The starting design was a 71-residue minibinder that lay with its second helix and second strand against the target, a SnoaL-like domain-containing protein from Actinomycetota.

Target sequence: MSDADIELVRAGFEALSEQGVEGLIPLIHPEFEVTTPPDLAAEPDTYRGPDGVRRYFDSFYDAMDEIRFEPREFLEAGGRVIVPVTLTARGRSTGLEARQELVMAWTLRDGTARRVEVFATLAEAQAAGQGP

Starting binder sequence: PRPGEWQRVRQPAALIGSEEDLDAQVEREVERFRLLGWGEAQLADLYDILRQRTSQVPSDGEIVIDVRAPP

Predicted structure:
Amino acid sequence: MSDADIELVRAGFEALSEQGVEGLIPLIHPEFEVTTPPDLAAEPDTYRGPDGVRRYFDSFYDAMDEIRFEPREFLEAGGRVIVPVTLTARGRSTGLEARQELVMAWTLRDGTARRVEVFATLAEAQAAGQGP
Amino acid sequence: PRPGEWQRVRQPAALIGSEEDLDAQVEREVERFRLLGWGEAQLADLYDILRQRTSQVPSDGEIVIDVRAPP
Repeated sequence: MSDADIELVRAGFEALSEQGVEGLIPLIHPEFEVTTPPDLAAEPDTYRGPDGVRRYFDSFYDAMDEIRFEPREFLEAGGRVIVPVTLTARGRSTGLEARQELVMAWTLRDGTARRVEVFATLAEAQAAGQGP
Repeated sequence: PRPGEWQRVRQPAALIGSEEDLDAQVEREVERFRLLGWGEAQLADLYDILRQRTSQVPSDGEIVIDVRAPP
């Protein structure tokens, strides 16, 4: 794990901010996975590849506008780049403001993003990166 | 009701076993905000946001999201 991995992830957030999800796509491994909780049927609901990234971000736009993912810092832990993120957005009709703290753990391979895991807290993200 | 004041929503993943449970949990929170004096248009936005976010709890924990009505 290296400074190059942190810079790749930082560049990804910058591209997302400037170009939306399409700015991220060149950094996404064809076998990329983002892990979401299972929907109510208990089946894994893993978004895969560049199309999976589009679907993941599209899910936020079902209810919200002006979505921003603002990285607060970039940490290395357990072979991953750990990024606490503040999500902010507005409701479509009234401009209701929404704010959520998330933590993303990025797994990189060969200069591309291979997996992102999303956690509610930094402690959970760090624990998951420690492995058994 | 105080516009501009952040209100916190907590939605535990362990309480959601079906789409019906998800909708029921979100509706309970929306009713809480109705009792705080939010108008129906704001409550509709709130419902959509909470339903979307509650369906994506990232672990066995809970979603925590802050919301605020604009002035």

Along the binder's helix, Asp45 hydrogen-bonded to the target's Ser93 and Thr94 loop, Ile49 rested on target Met64, Leu96 and Ala98, and Arg53 reached target Phe60 and Gln100. On the binder's strand, Asp66 and Arg68 paired with target Arg99 and Glu97, respectively, through backbone hydrogen bonds and salt bridges. In the connecting loop, binder Pro58 lay against target Phe119 and Ala120. However plausible they seem, all structures and binding effects described here were computed rather than measured.

## Design 1: Q42E+Q56H

Q42E+Q56H came out far behind the starting design in the prediction. On the binder's second helix, Gln42 had touched target Thr94, and Gln56 had hydrogen-bonded to target Ser59. The changes introduced a negative charge and a ring in place of two neutral amides. The variant could not be placed reliably on the target, so the cause remained unclear.

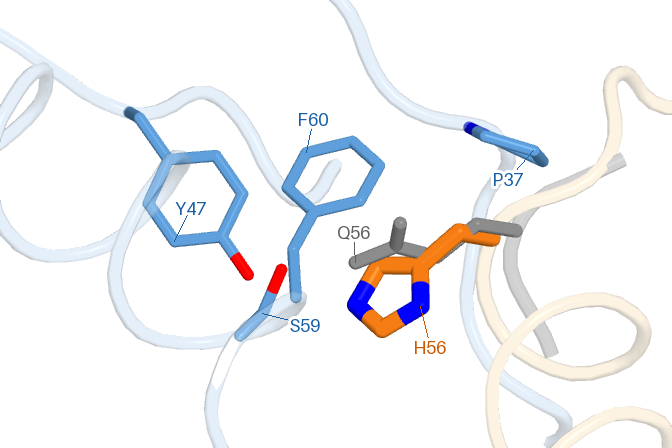
Q56H overlaid on the earlier pose, with the old side chain gray, the new one orange, and target Pro37, Tyr47, Ser59 and Phe60 blue. Here and below, any dashes link polar atoms that lie close in one sampled model; a bond that most other predictions lack is treated as absent in the text.

## Design 2: E19A+A69V

With E19A+A69V, the binder came out ahead of the start in the prediction. Position 19, in its first helix, only grazed target Leu40 before and after, as loop position 69 did target Leu96. Elsewhere, binder Arg53 gained packing against target Met64 and Gln100, and binder Val57 met target Phe119, although some helix contacts disappeared. Any benefit may therefore have been indirect. Both changes were carried forward in what became the current lead.

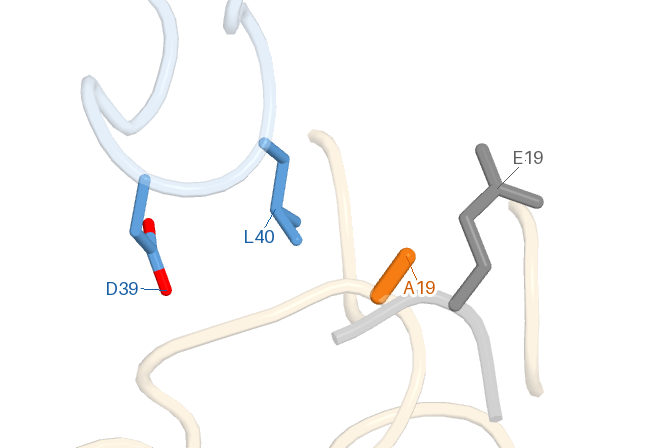
E19A beside target Asp39 and Leu40.

## Design 3: L46W+S59A

The prediction put L46W+S59A far behind the current lead. The binder's helical Leu46 had leaned on target Leu96, and its loop residue Ser59 had hydrogen-bonded to target Glu124. No dependable pose emerged. Tryptophan may have been too bulky for the site, and alanine lacked the hydroxyl for that bond, but the two effects could not be separated.

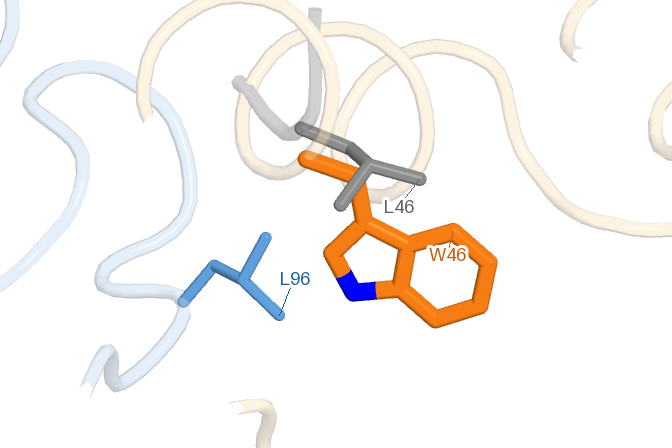
L46W overlaid on the earlier pose, next to target Leu96.

## Design 4: I49V+D66A

I49V+D66A fell far behind the current lead in the prediction. Binder Ile49 had covered target Leu96 and Ala98, while binder Asp66 had formed a salt bridge with target Arg99. Shortening one and neutralizing the other could have loosened helix and strand together, though the modelled placement was too uncertain to show this.

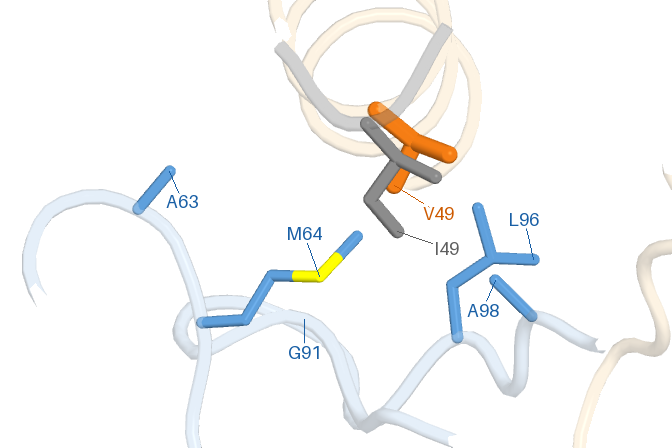
I49V among target Ala63, Met64, Gly91, Leu96 and Ala98.

## Design 5: D45Y+D66P

The design carrying D45Y+D66P landed far behind the current lead in the prediction, without a trustworthy pose. Tyrosine replaced the compact carboxylate through which binder Asp45 had engaged target Ser93 and Thr94. Proline, having no backbone amide hydrogen, was chemically ill suited to a binder strand position paired with target Arg99. Either change might have been enough.

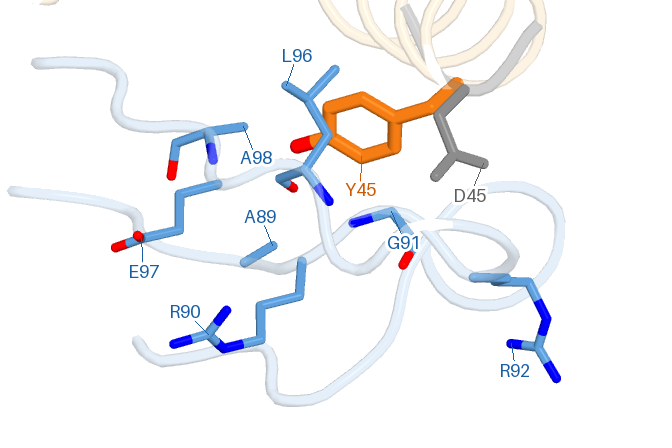
D45Y overlaid on the earlier pose, near target Gly91, Arg92 and Leu96.

## Design 6: I16V+D45N

In the prediction, I16V+D45N came out behind the current lead. Binder loop position 16 had no consistent target contact with either side chain. Binder Asn45 kept a hydrogen bond to target Thr94 but lost those to the backbone of Ser93 and Thr94. This suggested that a charged carboxylate held the loop better than a neutral amide of similar size, although I16V could also have contributed.

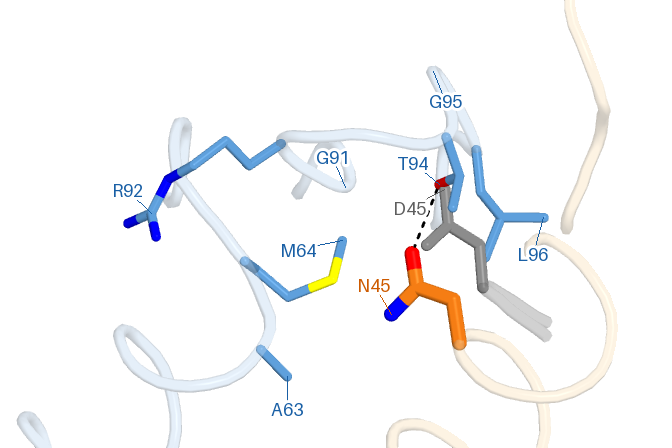
D45N with target Gly91, Arg92, Thr94 and Leu96.

## Design 7: W38L+Q52V

W38L+Q52V left the binder behind the current lead in the prediction. In a binder loop, Trp38 had reached target Leu96, whereas the smaller leucine found no lasting partner. On the helix, Val52 touched target Phe60 but could not reproduce glutamine's hydrogen bond to the backbone of target Ser59. Binder Ile49 also slipped off target Leu96, so poorer coverage of that hydrophobic side chain was one plausible cost.

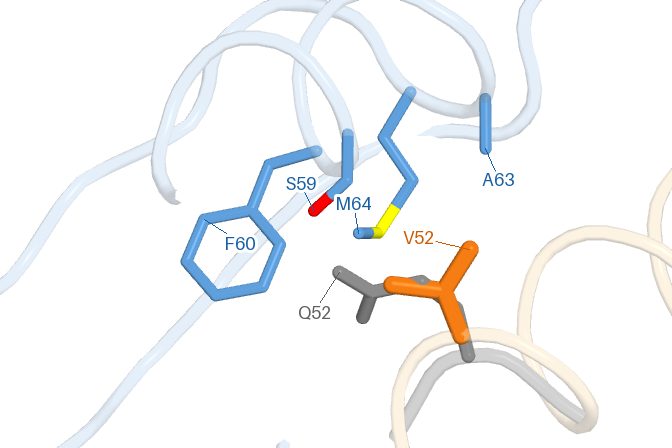
Q52V facing target Ser59, Phe60, Ala63 and Met64.

## Design 8: D45N+D66Y

The pair D45N+D66Y finished far behind the current lead in the prediction. Binder Asn45 again lost the backbone bonds to the target's loop, this time gaining one to target Ala63. Binder Tyr66 preserved strand pairing with target Arg99 but gave up the salt bridge. The setback exceeded that of I16V+D45N, hinting that the charge at position 66 mattered, though neither design isolated it.

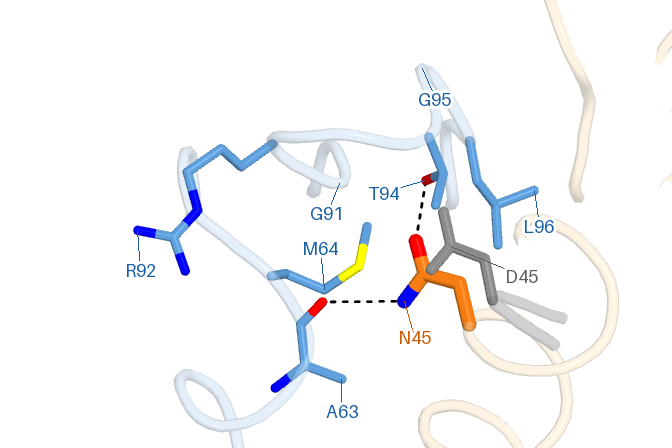
D45N near target Ala63, Met64, Thr94 and Leu96.

## Design 9: A41P+D48S

A41P+D48S came out about level with the current lead in the prediction and was not kept. Both changes lay on the binder's second helix, where Pro41 skimmed target Thr94 just as alanine had, and Ser48 settled closer to target Ala63 than aspartate had. Nearby contacts were both gained and lost. These positions at the edge of the interface appeared fairly tolerant.

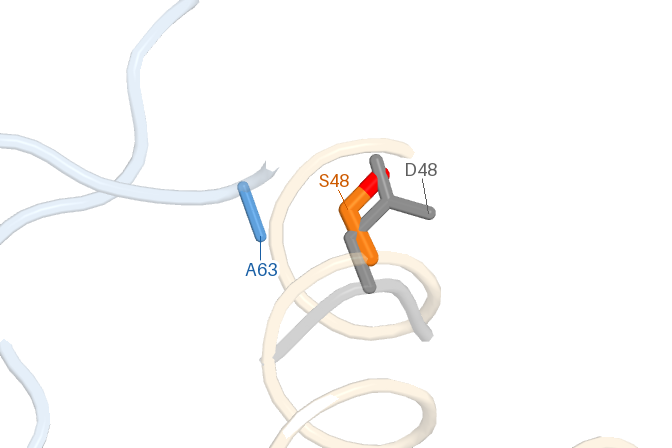
D48S next to target Ala63.

## Design 10: R53K+G61W

With R53K+G61W, the design dropped far behind the current lead in the prediction. Binder Lys53 retained a hydrogen bond to target Gln100 but lost arginine's packing against Phe60, Met64 and Gln100. In the binder's loop, Trp61 spread over target Val118, Phe119 and Ala120, while binder Val57 lost touch with the latter two. The large ring may have merely displaced existing contacts, leaving the helix's losses uncompensated.

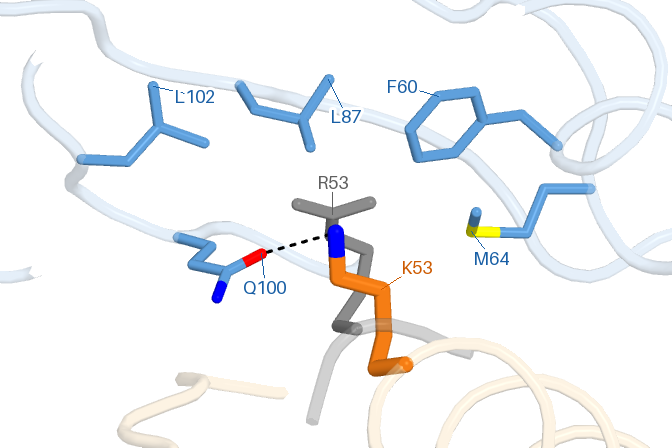
R53K among target Phe60, Met64, Leu87, Gln100 and Leu102.

## Design 11: S55E+E62D

The prediction placed S55E+E62D behind the current lead. Ser55 on the binder's helix had brushed target Pro37 and Leu40, and glutamate made no persistent contact there. Binder strand position 62 stayed in marginal contact with target Ala120. These small differences explained little, although binder Leu22 and Arg53 also lost packing against target Leu40 and Gln100, respectively.

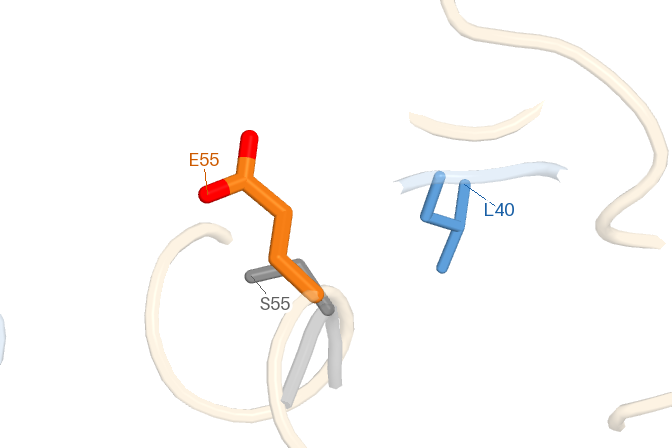
S55E beside target Leu40.

## Design 12: D45E+S59N

D45E+S59N ended up behind the current lead in the prediction. Binder Glu45 kept the hydrogen bonds to the target's loop and added one to the backbone of Arg92. Binder Asn59, however, traded the bond to target Glu124 for contact with Phe119, and binder Arg53 and Val57 lost packing. An extra hydrogen bond at one site apparently did not offset a poorer fit elsewhere.

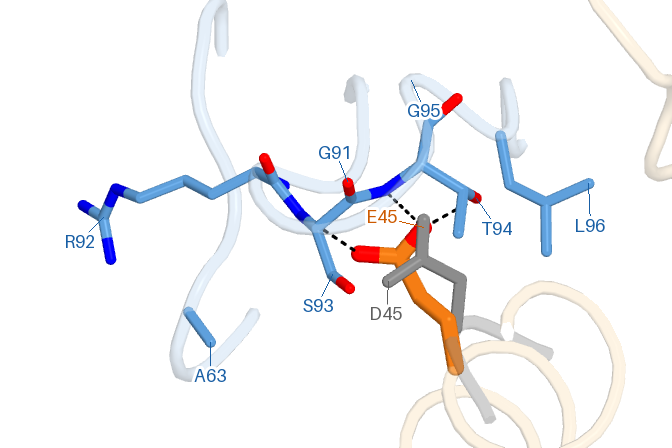
D45E with target Gly91, Arg92, Ser93, Thr94 and Leu96.

## Design 13: I49L+R68K

I49L+R68K came out far behind the current lead in the prediction. On the binder's strand, Lys68 reproduced arginine's contacts with target Glu97, including the salt bridge. Binder Leu49 stayed on target Ala98 but exchanged Leu96 for Met64, which binder Arg53 no longer touched. Isoleucine's branching may have suited this surface better, though the contacts did not fully explain so large a drop.

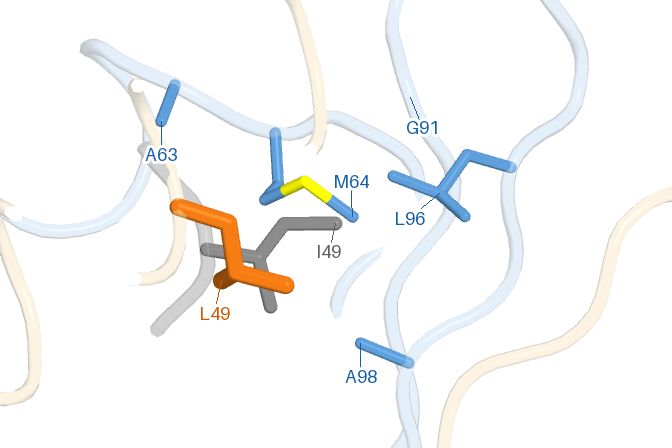
I49L among target Ala63, Met64, Gly91, Leu96 and Ala98.

## Design 14: R53M+P58K

The design with R53M+P58K moved ahead of the current lead in the prediction. Binder Met53 gave up target Phe60 but nestled against Met64, Leu87, Ala98 and Gln100, hydrogen-bonding to the last through its own backbone. A flexible, uncharged side chain plausibly suited this largely hydrophobic patch.

In the binder's loop, Pro58 had been resting on target Pro37 and Val118. Lys58 instead formed a salt bridge with target Glu117, lay against Phe119 and made backbone hydrogen bonds with Val118 and Ala120, probably helped by the amide hydrogen that proline lacked. Neither change could be credited alone, and both were carried forward in the current lead.

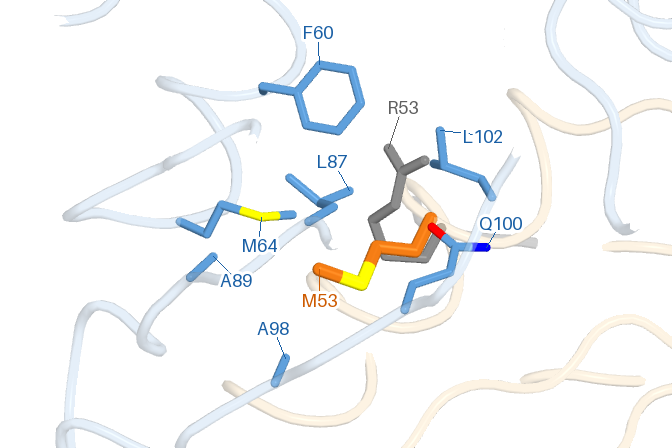
R53M surrounded by target Phe60, Met64, Leu87, Ala98 and Gln100.

## Design 15: Q56S+S59I

Against the updated current lead, Q56S+S59I came out behind in the prediction. Binder Gln56 had been hydrogen-bonding to target Tyr56 and Gln100, but the shorter serine kept only the contact with Phe60. Binder Ile59 lay on target Phe119 and Ala120 in place of bonding to Glu124, and neighboring Lys58 lost its links to target Glu117 and Val118. The added hydrophobic contact seemed a poor exchange for these polar interactions.

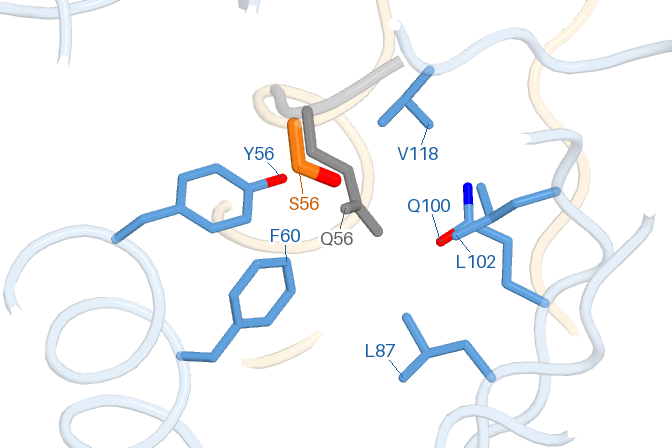
Q56S near target Tyr56, Phe60, Gln100 and Val118.

## Design 16: W6Y+D45L

W6Y+D45L fell behind the current lead in the prediction. The binder's loop residue Trp6 had spanned target Glu97, Ala98 and Arg99, while the smaller tyrosine reached only Arg99. Binder Leu45 touched target Ala63, Met64, Thr94 and Leu96 but made none of aspartate's hydrogen bonds. Both the reduced aromatic coverage and the loss of polar anchoring could have counted against it.

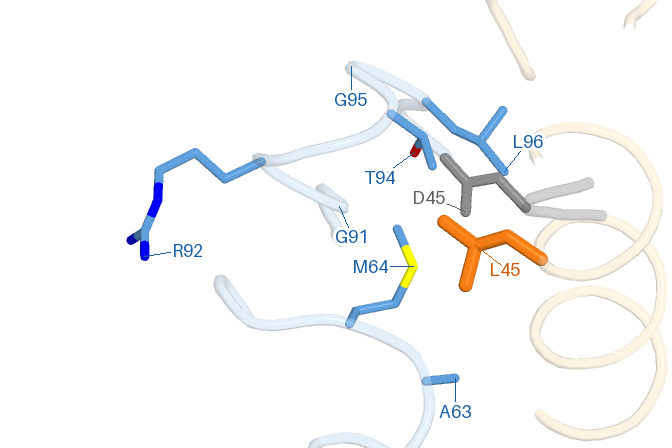
D45L beside target Ala63, Met64, Thr94 and Leu96.

## Design 17: I49P+E62G

In the prediction, I49P+E62G finished behind the current lead. Binder Ile49 had bridged target Met64, Leu96 and Ala98, whereas proline met only Met64 and may have strained the helix. On the binder's strand, Gly62 hardly reached target Ala120 and Thr121. Binder Val64 gained a backbone bond to target Glu101, but binder Gln56 and Lys58 lost their bonds to target Gln100 and Ala120, respectively.

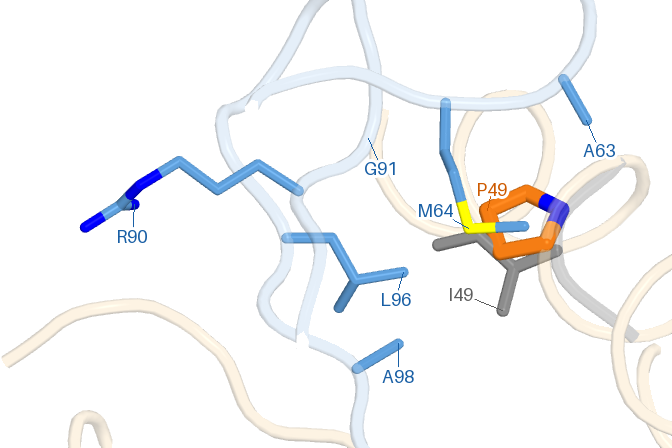
I49P among target Ala63, Met64, Leu96 and Ala98.

## The best design and what the target favored

Design 14 was the best overall, combining E19A+A69V with R53M+P58K. It came out far ahead of the starting design in the prediction, and its interface was modelled with confidence.

Final binder sequence: PRPGEWQRVRQPAALIGSAEDLDAQVEREVERFRLLGWGEAQLADLYDILRQMTSQVKSDGEIVIDVRVPP

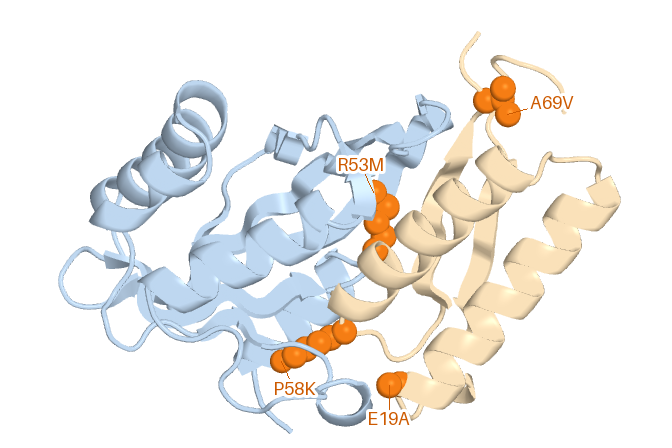
The whole final complex, with the target pale blue, the binder pale orange and the side chains that differ from the start as orange spheres.

On the binder's helix, the predictions favored aspartate at 45 to hydrogen-bond with the target's Arg92 to Thr94 loop, and isoleucine at 49 with methionine at 53 to cover the hydrophobic patch of target Met64, Leu87, Leu96 and Ala98. Binder Trp38 and Leu46 added cover for target Leu96, while glutamines at binder positions 52 and 56 supplied the polar reach to target Ser59, Tyr56 and Gln100.

Beyond the helix, they favored backbone pairing supported by complementary charges: binder Asp66 opposite target Arg99, binder Arg68 opposite target Glu97, and binder Lys58 beside target Glu117. A broad aromatic ring at binder position 6 and a small hydroxyl at 59, directed toward target Glu124, completed the pattern.

Because changes always came in pairs, these preferences remained inferences. The predictions disfavored designs that replaced binder Asp45, Ile49 or Ser59, even with similar residues, removed the charge at 66, put tryptophan at 46 or 61, or placed proline at 49 or 66 in the central helix and strand contacts.